Biochemist: The target is a VapC family toxin of a type II toxin-antitoxin system, from Lichenihabitans, and the chain shown may be one domain of it: MKAVLIDTHALAWGLYASRRLSNVARTTIGEAENVFVSPASLYEMAHKVRLGKWPEMAPFLPNLIDELVEQGIEMVQLDAKICVLAGSMAWPHRDPFDRLLATTALSHAVPIVSADSIFDGIVSRIW
The binder is a nanobody, numbered here straight along its chain, and it starts as: QVQLQESGGGLVQAGGSLRLSCAGSGRLSDMLVVAWFRQAPGKEREFVSSIRIRDGTTVYRDSVKGRFTIARDNAANAVYLQMNSLKPEDTAVYYCAALDEDTTELYWGQGTQVTVSS

Predicted starting complex, target first:
């Protein structure tokens, strides 16, 4: 597997070693030549922790960026064109974070590692 | 507005092959990505394959990898999906879609029926 984009929850489950990360996802991430993460996922994590909706992630936030660098995970850019495409793309799914991730995966021609089958409607999904 | 037209669908026996074609009213070589989707009766539309136009990078859903090949032909202004070793579960309406970076639009075709009998 050459390159993959990891969705927000799959990234988090990898960071805190959750059993919710599937064996296929774990193997795929470990064997990929490039593992990408979007800044939109980092915002989503921090946002949900601040709202009290994701306490398991809270201990990891202070060192998150350094940890991603240490693991060789590449942060893709959320450029203006990606953001506009995500907001306007003809896909009925409404979640803005998922739309940013889907547009990113589609534009980079990579599959997304995600447990959420909603992505099957727009990109290749590995789980 | 870019209009997309699929062709090449039909009825085929399991193990057979079909080649789908996607043509556009505008130049497909100007798109960021061209992709194939499919929708079986009573199911949600699902991604099949895509090609990034700039460099030819391809992506496939796992269930079609090794059996389907997406390719572009800029001279013919077309993108093709070669479907080999077809299975009954490949039966669906197949849609072409094109992602235009400049207009911020994902354009969709009308669909072409593929039916694989056992």
């Amino acid at each position: 597997m050459k390159a993959v984009l990891i969705d927000t929850h799959a990234l988090a489950w990898g960071l805190y070693a959750s059993r919710r990360l599937s064996n296929v996802a774990r193997t795929t991430i470990g064997e990929a030549e490039n593992v990408f993460v979007s800044p939109a996922s980092l915002y989503e994590m921090a946002h949900k922790v601040r709202l009290g909706k994701w306490p398991e992630m809270a201990p990891f936030l202070p060192n998150l960026i350094d940890e991603l660098v240490e693991q060789g995970i590449e942060m893709v850019q959320l450029d203006a064109k990606i953001c506009v495409l995500a907001g306007s793309m003809a896909w009925p799914h409404r979640d803005p974070f998922d739309r940013l991730l889907a547009t990113t995966a589609l534009s980079h021609a990579v599959p997304i590692v995600s447990a959420d089958s909603i992505f099957d409607g727009i990109v290749s999904r590995i789980w | 507005q870019v209009q997309l037209q699929e062709s090449g669908g039909g009825l085929v026996q399991a193990g057979g092959s079909l080649r789908l074609s996607c043509a556009g009213s505008g130049r497909l070589s100007d798109m960021l990505v061209v992709a194939w989707f499919r929708q079986a009766p009573g199911k949600e539309r699902e991604f099949v394959s895509s090609i990034r136009i700039r460099d030819g990078t391809t992506v496939y859903r796992d269930s079609v990898k090794g059996r389907f090949t997406i390719a572009r032909d800029n001279a013919a202004n077309a993108v093709y999906l070669q479907m080999n070793s077809l299975k009954p579960e490949d039966t669906a309406v197949y849609y072409c879609a094109a992602l235009d970076e400049d207009t911020t639009e994902l354009y969709w075709g009308q669909g072409t029926q593929v039916t694989v009998s056992s």
Where does it sit?

Structural biologist: On a surface built from three helical stretches of the target, K81 to S88, L106 to H108 and D120 to I122, plus the loops beside them, including M89 to W91 and A109 to P111. It mixes greasy side chains such as L85 and L106 with polar ones such as S88 and S107, and K81 adds a positive charge. The nanobody's CDR3 covers the first helix: L99 rests on the target's L106, D102 forms a salt bridge with K81, and T104 lies against V84 and L85. In CDR2, R52 hydrogen-bonds to the backbone of H108, while T57 and V59 touch A109. The framework helps too, with F47 and Y60 reaching the strip from D120 to S124. Keep in mind that the structures and the binding effects alike are calculated; none of this was measured.

Biochemist: Start with CDR3. The first round makes one mutation, L99→I, where the leucine packs against the target's L106. What does moving a branch of the side chain do?

Structural biologist: The variant is predicted to bind far more weakly, so the starting design remains the best design so far. The model no longer settles on a reliable placement, so there are no new contacts to interpret. Isoleucine is as greasy as leucine and about the same size, so the likely issue is side-chain shape.

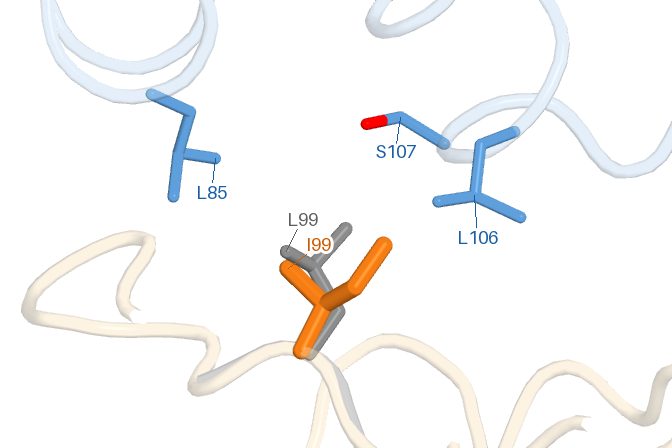
L99→I laid onto the earlier design's pose, with the old side chain in gray, the new one in orange and the target's L85, L106 and S107 in blue. Here and below, any dashes link polar atoms that lie close in one sampled model; a bond that most other predictions lack is treated as absent in the text.

Biochemist: Next, T104→I, also in CDR3. The threonine lies on the target's V84 and L85, and it hydrogen-bonds to S88 through both its backbone and its side chain. Can a greasier residue take its place?

Structural biologist: This one, too, is predicted to bind far more weakly, and it is set aside. Again the placement is too uncertain for its contacts to be read. Isoleucine is bulkier than threonine and has no hydroxyl, which may suit this mixed surface poorly.

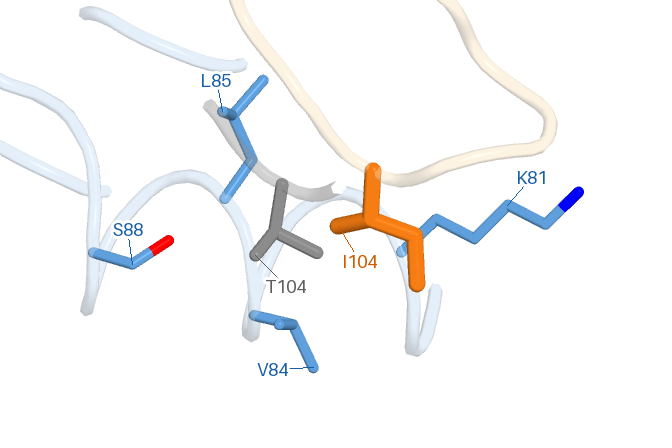
Close-up of T104→I with the target's K81, V84, L85 and S88.

Biochemist: The following round pairs T104→I with T57→F. T57 is in CDR2, where it touches the target's A109. How does the pair do?

Structural biologist: The double variant is predicted to bind far more weakly than the best design so far, which stays unchanged. It has no dependable pose either. T104→I alone gave a similar result, so it may account for this one, and T57→F can't be judged from the pair.

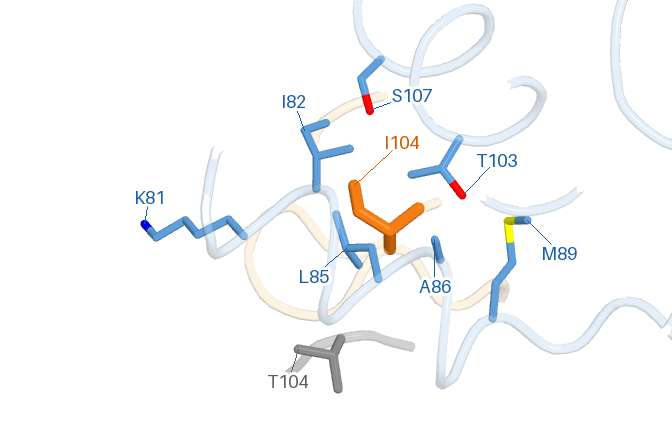
T104→I from the double variant, laid onto the earlier design's pose, with the target's K81, I82, L85, A86, M89, T103 and S107.

Biochemist: Now E105→K, a reversal of charge next door to T104. The glutamate only just reaches the target's L85. Does the sign matter?

Structural biologist: With lysine there, the nanobody is predicted to bind more tightly, so K105 is carried forward. The contacts don't explain why. K105 grazes L85 much as E105 did, and T104 even loses its side-chain hydrogen bond to S88. That loss also warns against resting the T104→I result on that one bond.

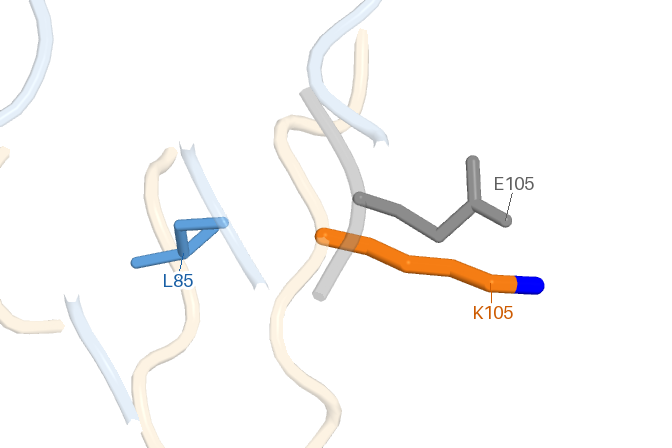
Close-up of E105→K with the target's L85.

Biochemist: Back to position 99, now with K105 in place. L99 packs on the target's L85, L106 and S107 in this design. The mutation is L99→Y, which brings in an aromatic ring. What follows?

Structural biologist: The tyrosine variant is predicted to bind far more weakly and is dropped. No trustworthy pose emerges. Tyrosine is larger than leucine and carries a polar hydroxyl, so it may not fit where leucine nestles.

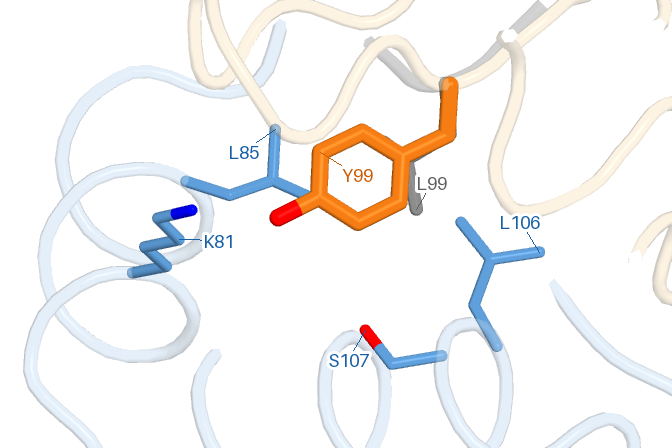
Close-up of L99→Y with the target's K81, L85, L106 and S107.

Biochemist: Then a pair, V33→I in CDR1 and R52→N in CDR2. V33 packs on the target's L106 and S107, while R52 lies on H108 and hydrogen-bonds to its backbone. What does changing both do?

Structural biologist: Together they are predicted to bind far more weakly, and neither is kept. The complex loses its well-defined placement. Asparagine is much shorter than arginine, so it may fall short of H108, but the pair doesn't show which mutation does the harm.

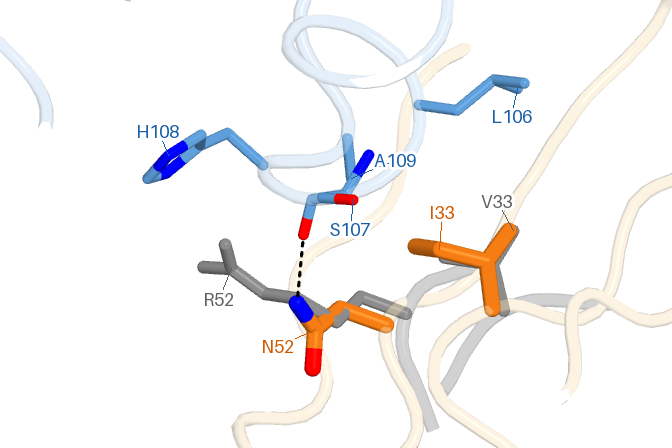
Close-up of V33→I and R52→N with the target's L106, S107, H108 and A109.

Biochemist: Position 99 again: L99→R, putting a positive charge where leucine meets L85, L106 and S107. Where does the arginine go?

Structural biologist: To another part of the target, and the variant is predicted to bind far more weakly. In the new pose, R99 forms a salt bridge with the target's E56 and hydrogen-bonds to the backbone of K53. A long, charged side chain is a poor match for a largely greasy contact, which may be why the original placement is lost. The new salt bridge evidently doesn't make up for it, so L99 stays.

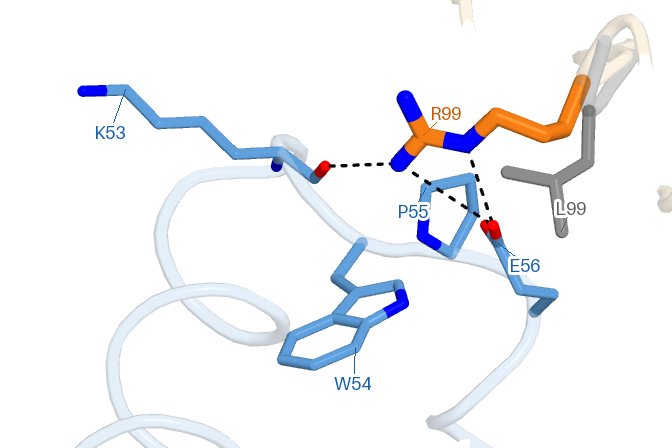
L99→R in its new pose, with the old binder laid onto it and the target's K53, W54, P55 and E56.

Biochemist: One more at that position, L99→P. The leucine's contacts are the same three target residues. Does a compact, greasy residue serve?

Structural biologist: Proline is predicted to leave binding far weaker, and the best design so far keeps its leucine. There is no settled pose to inspect. Proline is smaller and stiffens the backbone, either of which could disturb this part of CDR3.

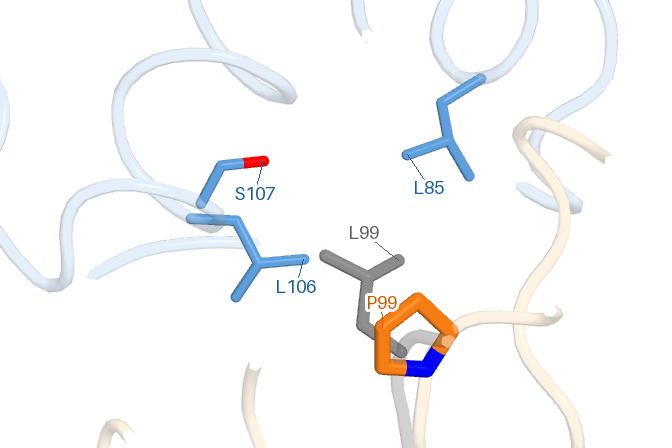
L99→P laid onto the earlier design's pose, with the target's L85, L106 and S107.

Biochemist: What about the new lysine? The mutation is K105→W, at a residue that has only marginal contact with the target's L85. Could a big aromatic ring gain more surface?

Structural biologist: It doesn't in the model: the variant is predicted to bind far more weakly. The nanobody shifts to a different pose, and W105 holds no lasting contact with the target. Tryptophan is bulky and greasy where lysine is charged, and that may disfavor the original arrangement. K105 is retained.

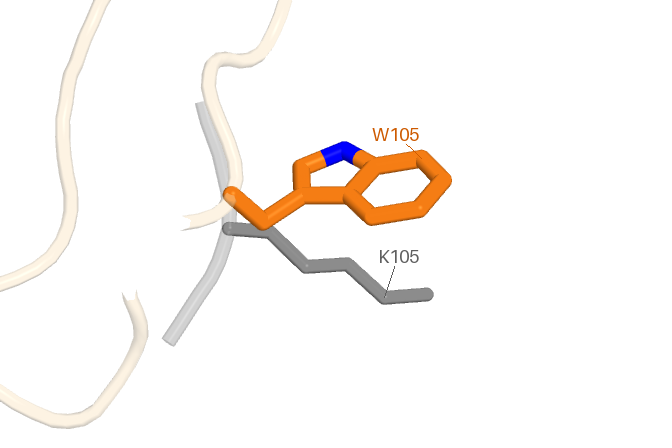
K105→W in its new pose, with the old binder laid onto it and no target residue close enough to be drawn.

Biochemist: On to CDR1 and L32→D. The leucine packs on the target's S107. What happens when it becomes acidic?

Structural biologist: This variant is predicted to bind more tightly, and D32 joins K105 in the best design so far. D32 itself makes no steady contact. Nearby, though, E101 gains a hydrogen bond to S107 while giving up its packing on K81. Leucine had only a polar serine to lean on, so losing it may cost little.

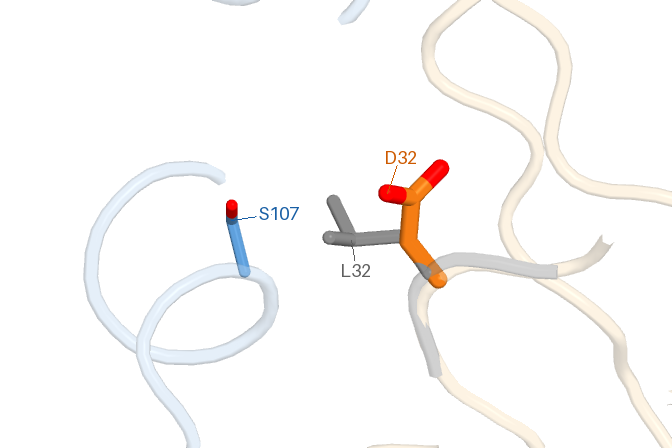
Close-up of L32→D with the target's S107.

Biochemist: The next round combines R54→S in CDR2 with D102→E in CDR3. R54 has no steady contact, whereas D102 holds the salt bridge with the target's K81. Does the longer acid matter?

Structural biologist: Hardly: the pair is predicted to bind about as tightly as the best design so far, which is left as it was. E102 keeps the salt bridge, as its like charge would suggest, and S54 is as free of the target as R54 was. R52 now packs on H108, with no clear benefit.

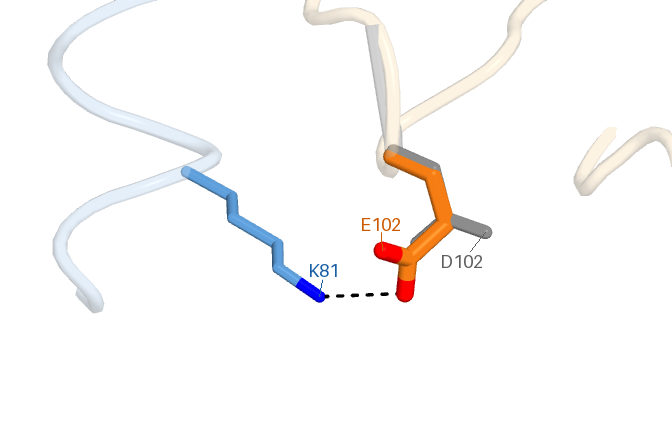
Close-up of D102→E with the target's K81.

Biochemist: T104 returns, this time as T104→K. In the current design the threonine packs on the target's K81, V84 and L85. How does a lysine fare?

Structural biologist: It is predicted to bind far more weakly, and T104 is kept. The model finds no firm placement. Lysine is longer than threonine and would bring a positive charge close to K81, which is also positive, so repulsion may contribute.

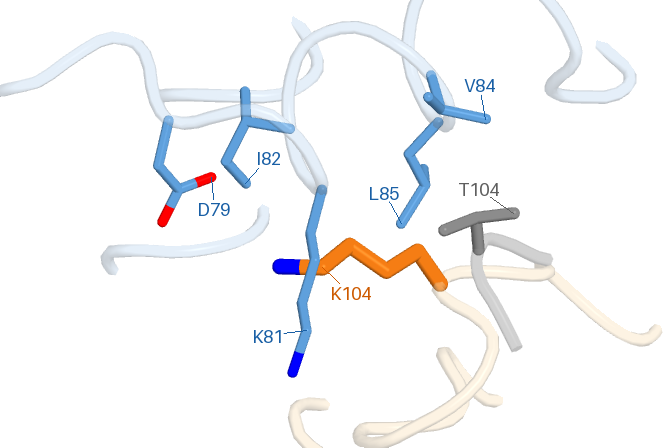
T104→K laid onto the earlier design's pose, with the target's D79, K81, I82, V84 and L85.

Biochemist: Now two mutations at once, T57→R in CDR2 and L106→F in CDR3. T57 packs on the target's A109, and the nanobody's own L106 only brushes M89 and I122. What does the pair do?

Structural biologist: It is predicted to bind more tightly, so R57 and F106 both go forward. R57 still packs on A109 and adds a hydrogen bond to the backbone of H108. F106 now packs on the target's M89 and L106. Elsewhere, R45 picks up a hydrogen bond to the backbone of A90 and E101 packs on L85, while R52 gives up its bond to H108 and V33 its contact with the target's L106. Longer reach at 57 and a larger greasy surface at 106 could both help, but the two were never separated.

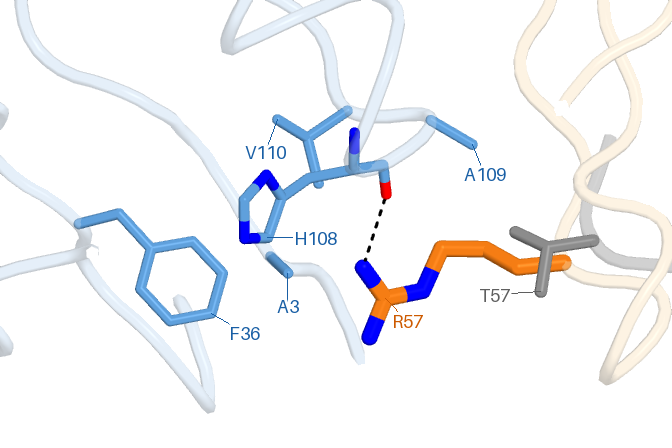
Close-up of T57→R with the target's A3, F36, H108, A109 and V110.

Biochemist: With R57 now bonded to H108, is R52 still needed? The mutation is R52→V, and the arginine makes only light contact with the target's S107, H108 and A109.

Structural biologist: The predictions say it is: the valine variant is predicted to bind far more weakly. V52 does pack on A109, but R57 loses its own packing there, F106 comes away from M89, and R45 loses its bond to A90. Valine is shorter and uncharged, so it may not support the surrounding contacts as arginine does. R52 stays.

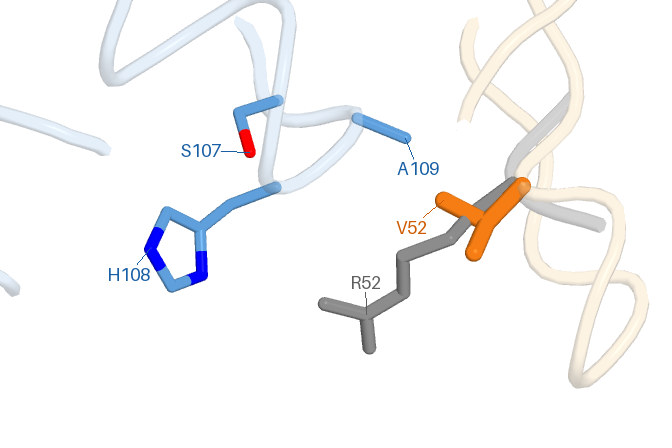
Close-up of R52→V with the target's S107, H108 and A109.

Biochemist: And S50→L together with R52→I, both in CDR2? S50 barely meets the target's A109, and R52 has the same light contacts as before.

Structural biologist: That pair is predicted to bind far more weakly and is not adopted. No reliable pose remains. Isoleucine, like valine, removes the arginine's length and charge, which may be part of the reason, though the share due to S50→L is unknown.

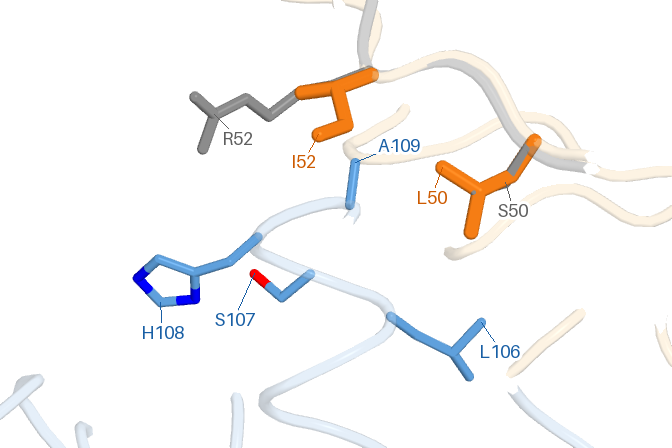
R52→I and S50→L laid onto the earlier design's pose, with the target's L106, S107, H108 and A109.

Biochemist: So which design stands at the end?

Structural biologist: The one carrying L32→D, T57→R, E105→K and L106→F. It is predicted to bind far more tightly than the starting nanobody, through a confidently modelled interface. Its sequence is: QVQLQESGGGLVQAGGSLRLSCAGSGRLSDMDVVAWFRQAPGKEREFVSSIRIRDGRTVYRDSVKGRFTIARDNAANAVYLQMNSLKPEDTAVYYCAALDEDTTKFYWGQGTQVTVSS

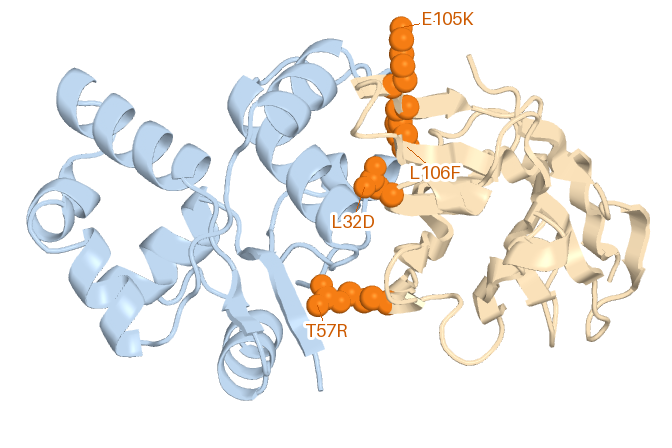
The whole final complex, with the target in pale blue, the binder in pale orange and the side chains that differ from the start as orange spheres.

Biochemist: What does this target want from a binder, then?

Structural biologist: The predictions favor leucine at 99, set against the target's L85, L106 and S107; isoleucine, tyrosine, arginine and proline all did far worse. They favor threonine at 104, beside K81, V84 and L85, over the larger isoleucine or lysine. At 102 an acid suits K81, and aspartate and glutamate look interchangeable, with the caveat that R54 changed in the same round.

In CDR2, keep arginine at 52 even where its contacts look slight. Valine alone was far worse, and the asparagine and isoleucine variants failed too, though each had a partner mutation. Arginine at 57 with phenylalanine at 106 is favored as a pair, reaching H108 and A109 on one side and M89 and L106 on the other; their separate worth is unknown.

At the edges, aspartate at 32 is favored over leucine, and lysine at 105 over glutamate or tryptophan, although direct contacts explain neither well. F47 and Y60 hold the D120 to S124 strip throughout, but they were never varied, so their importance is only suggested. Above all, avoid judging a position by its contact alone: a residue that barely meets the target can still matter to the predicted pose.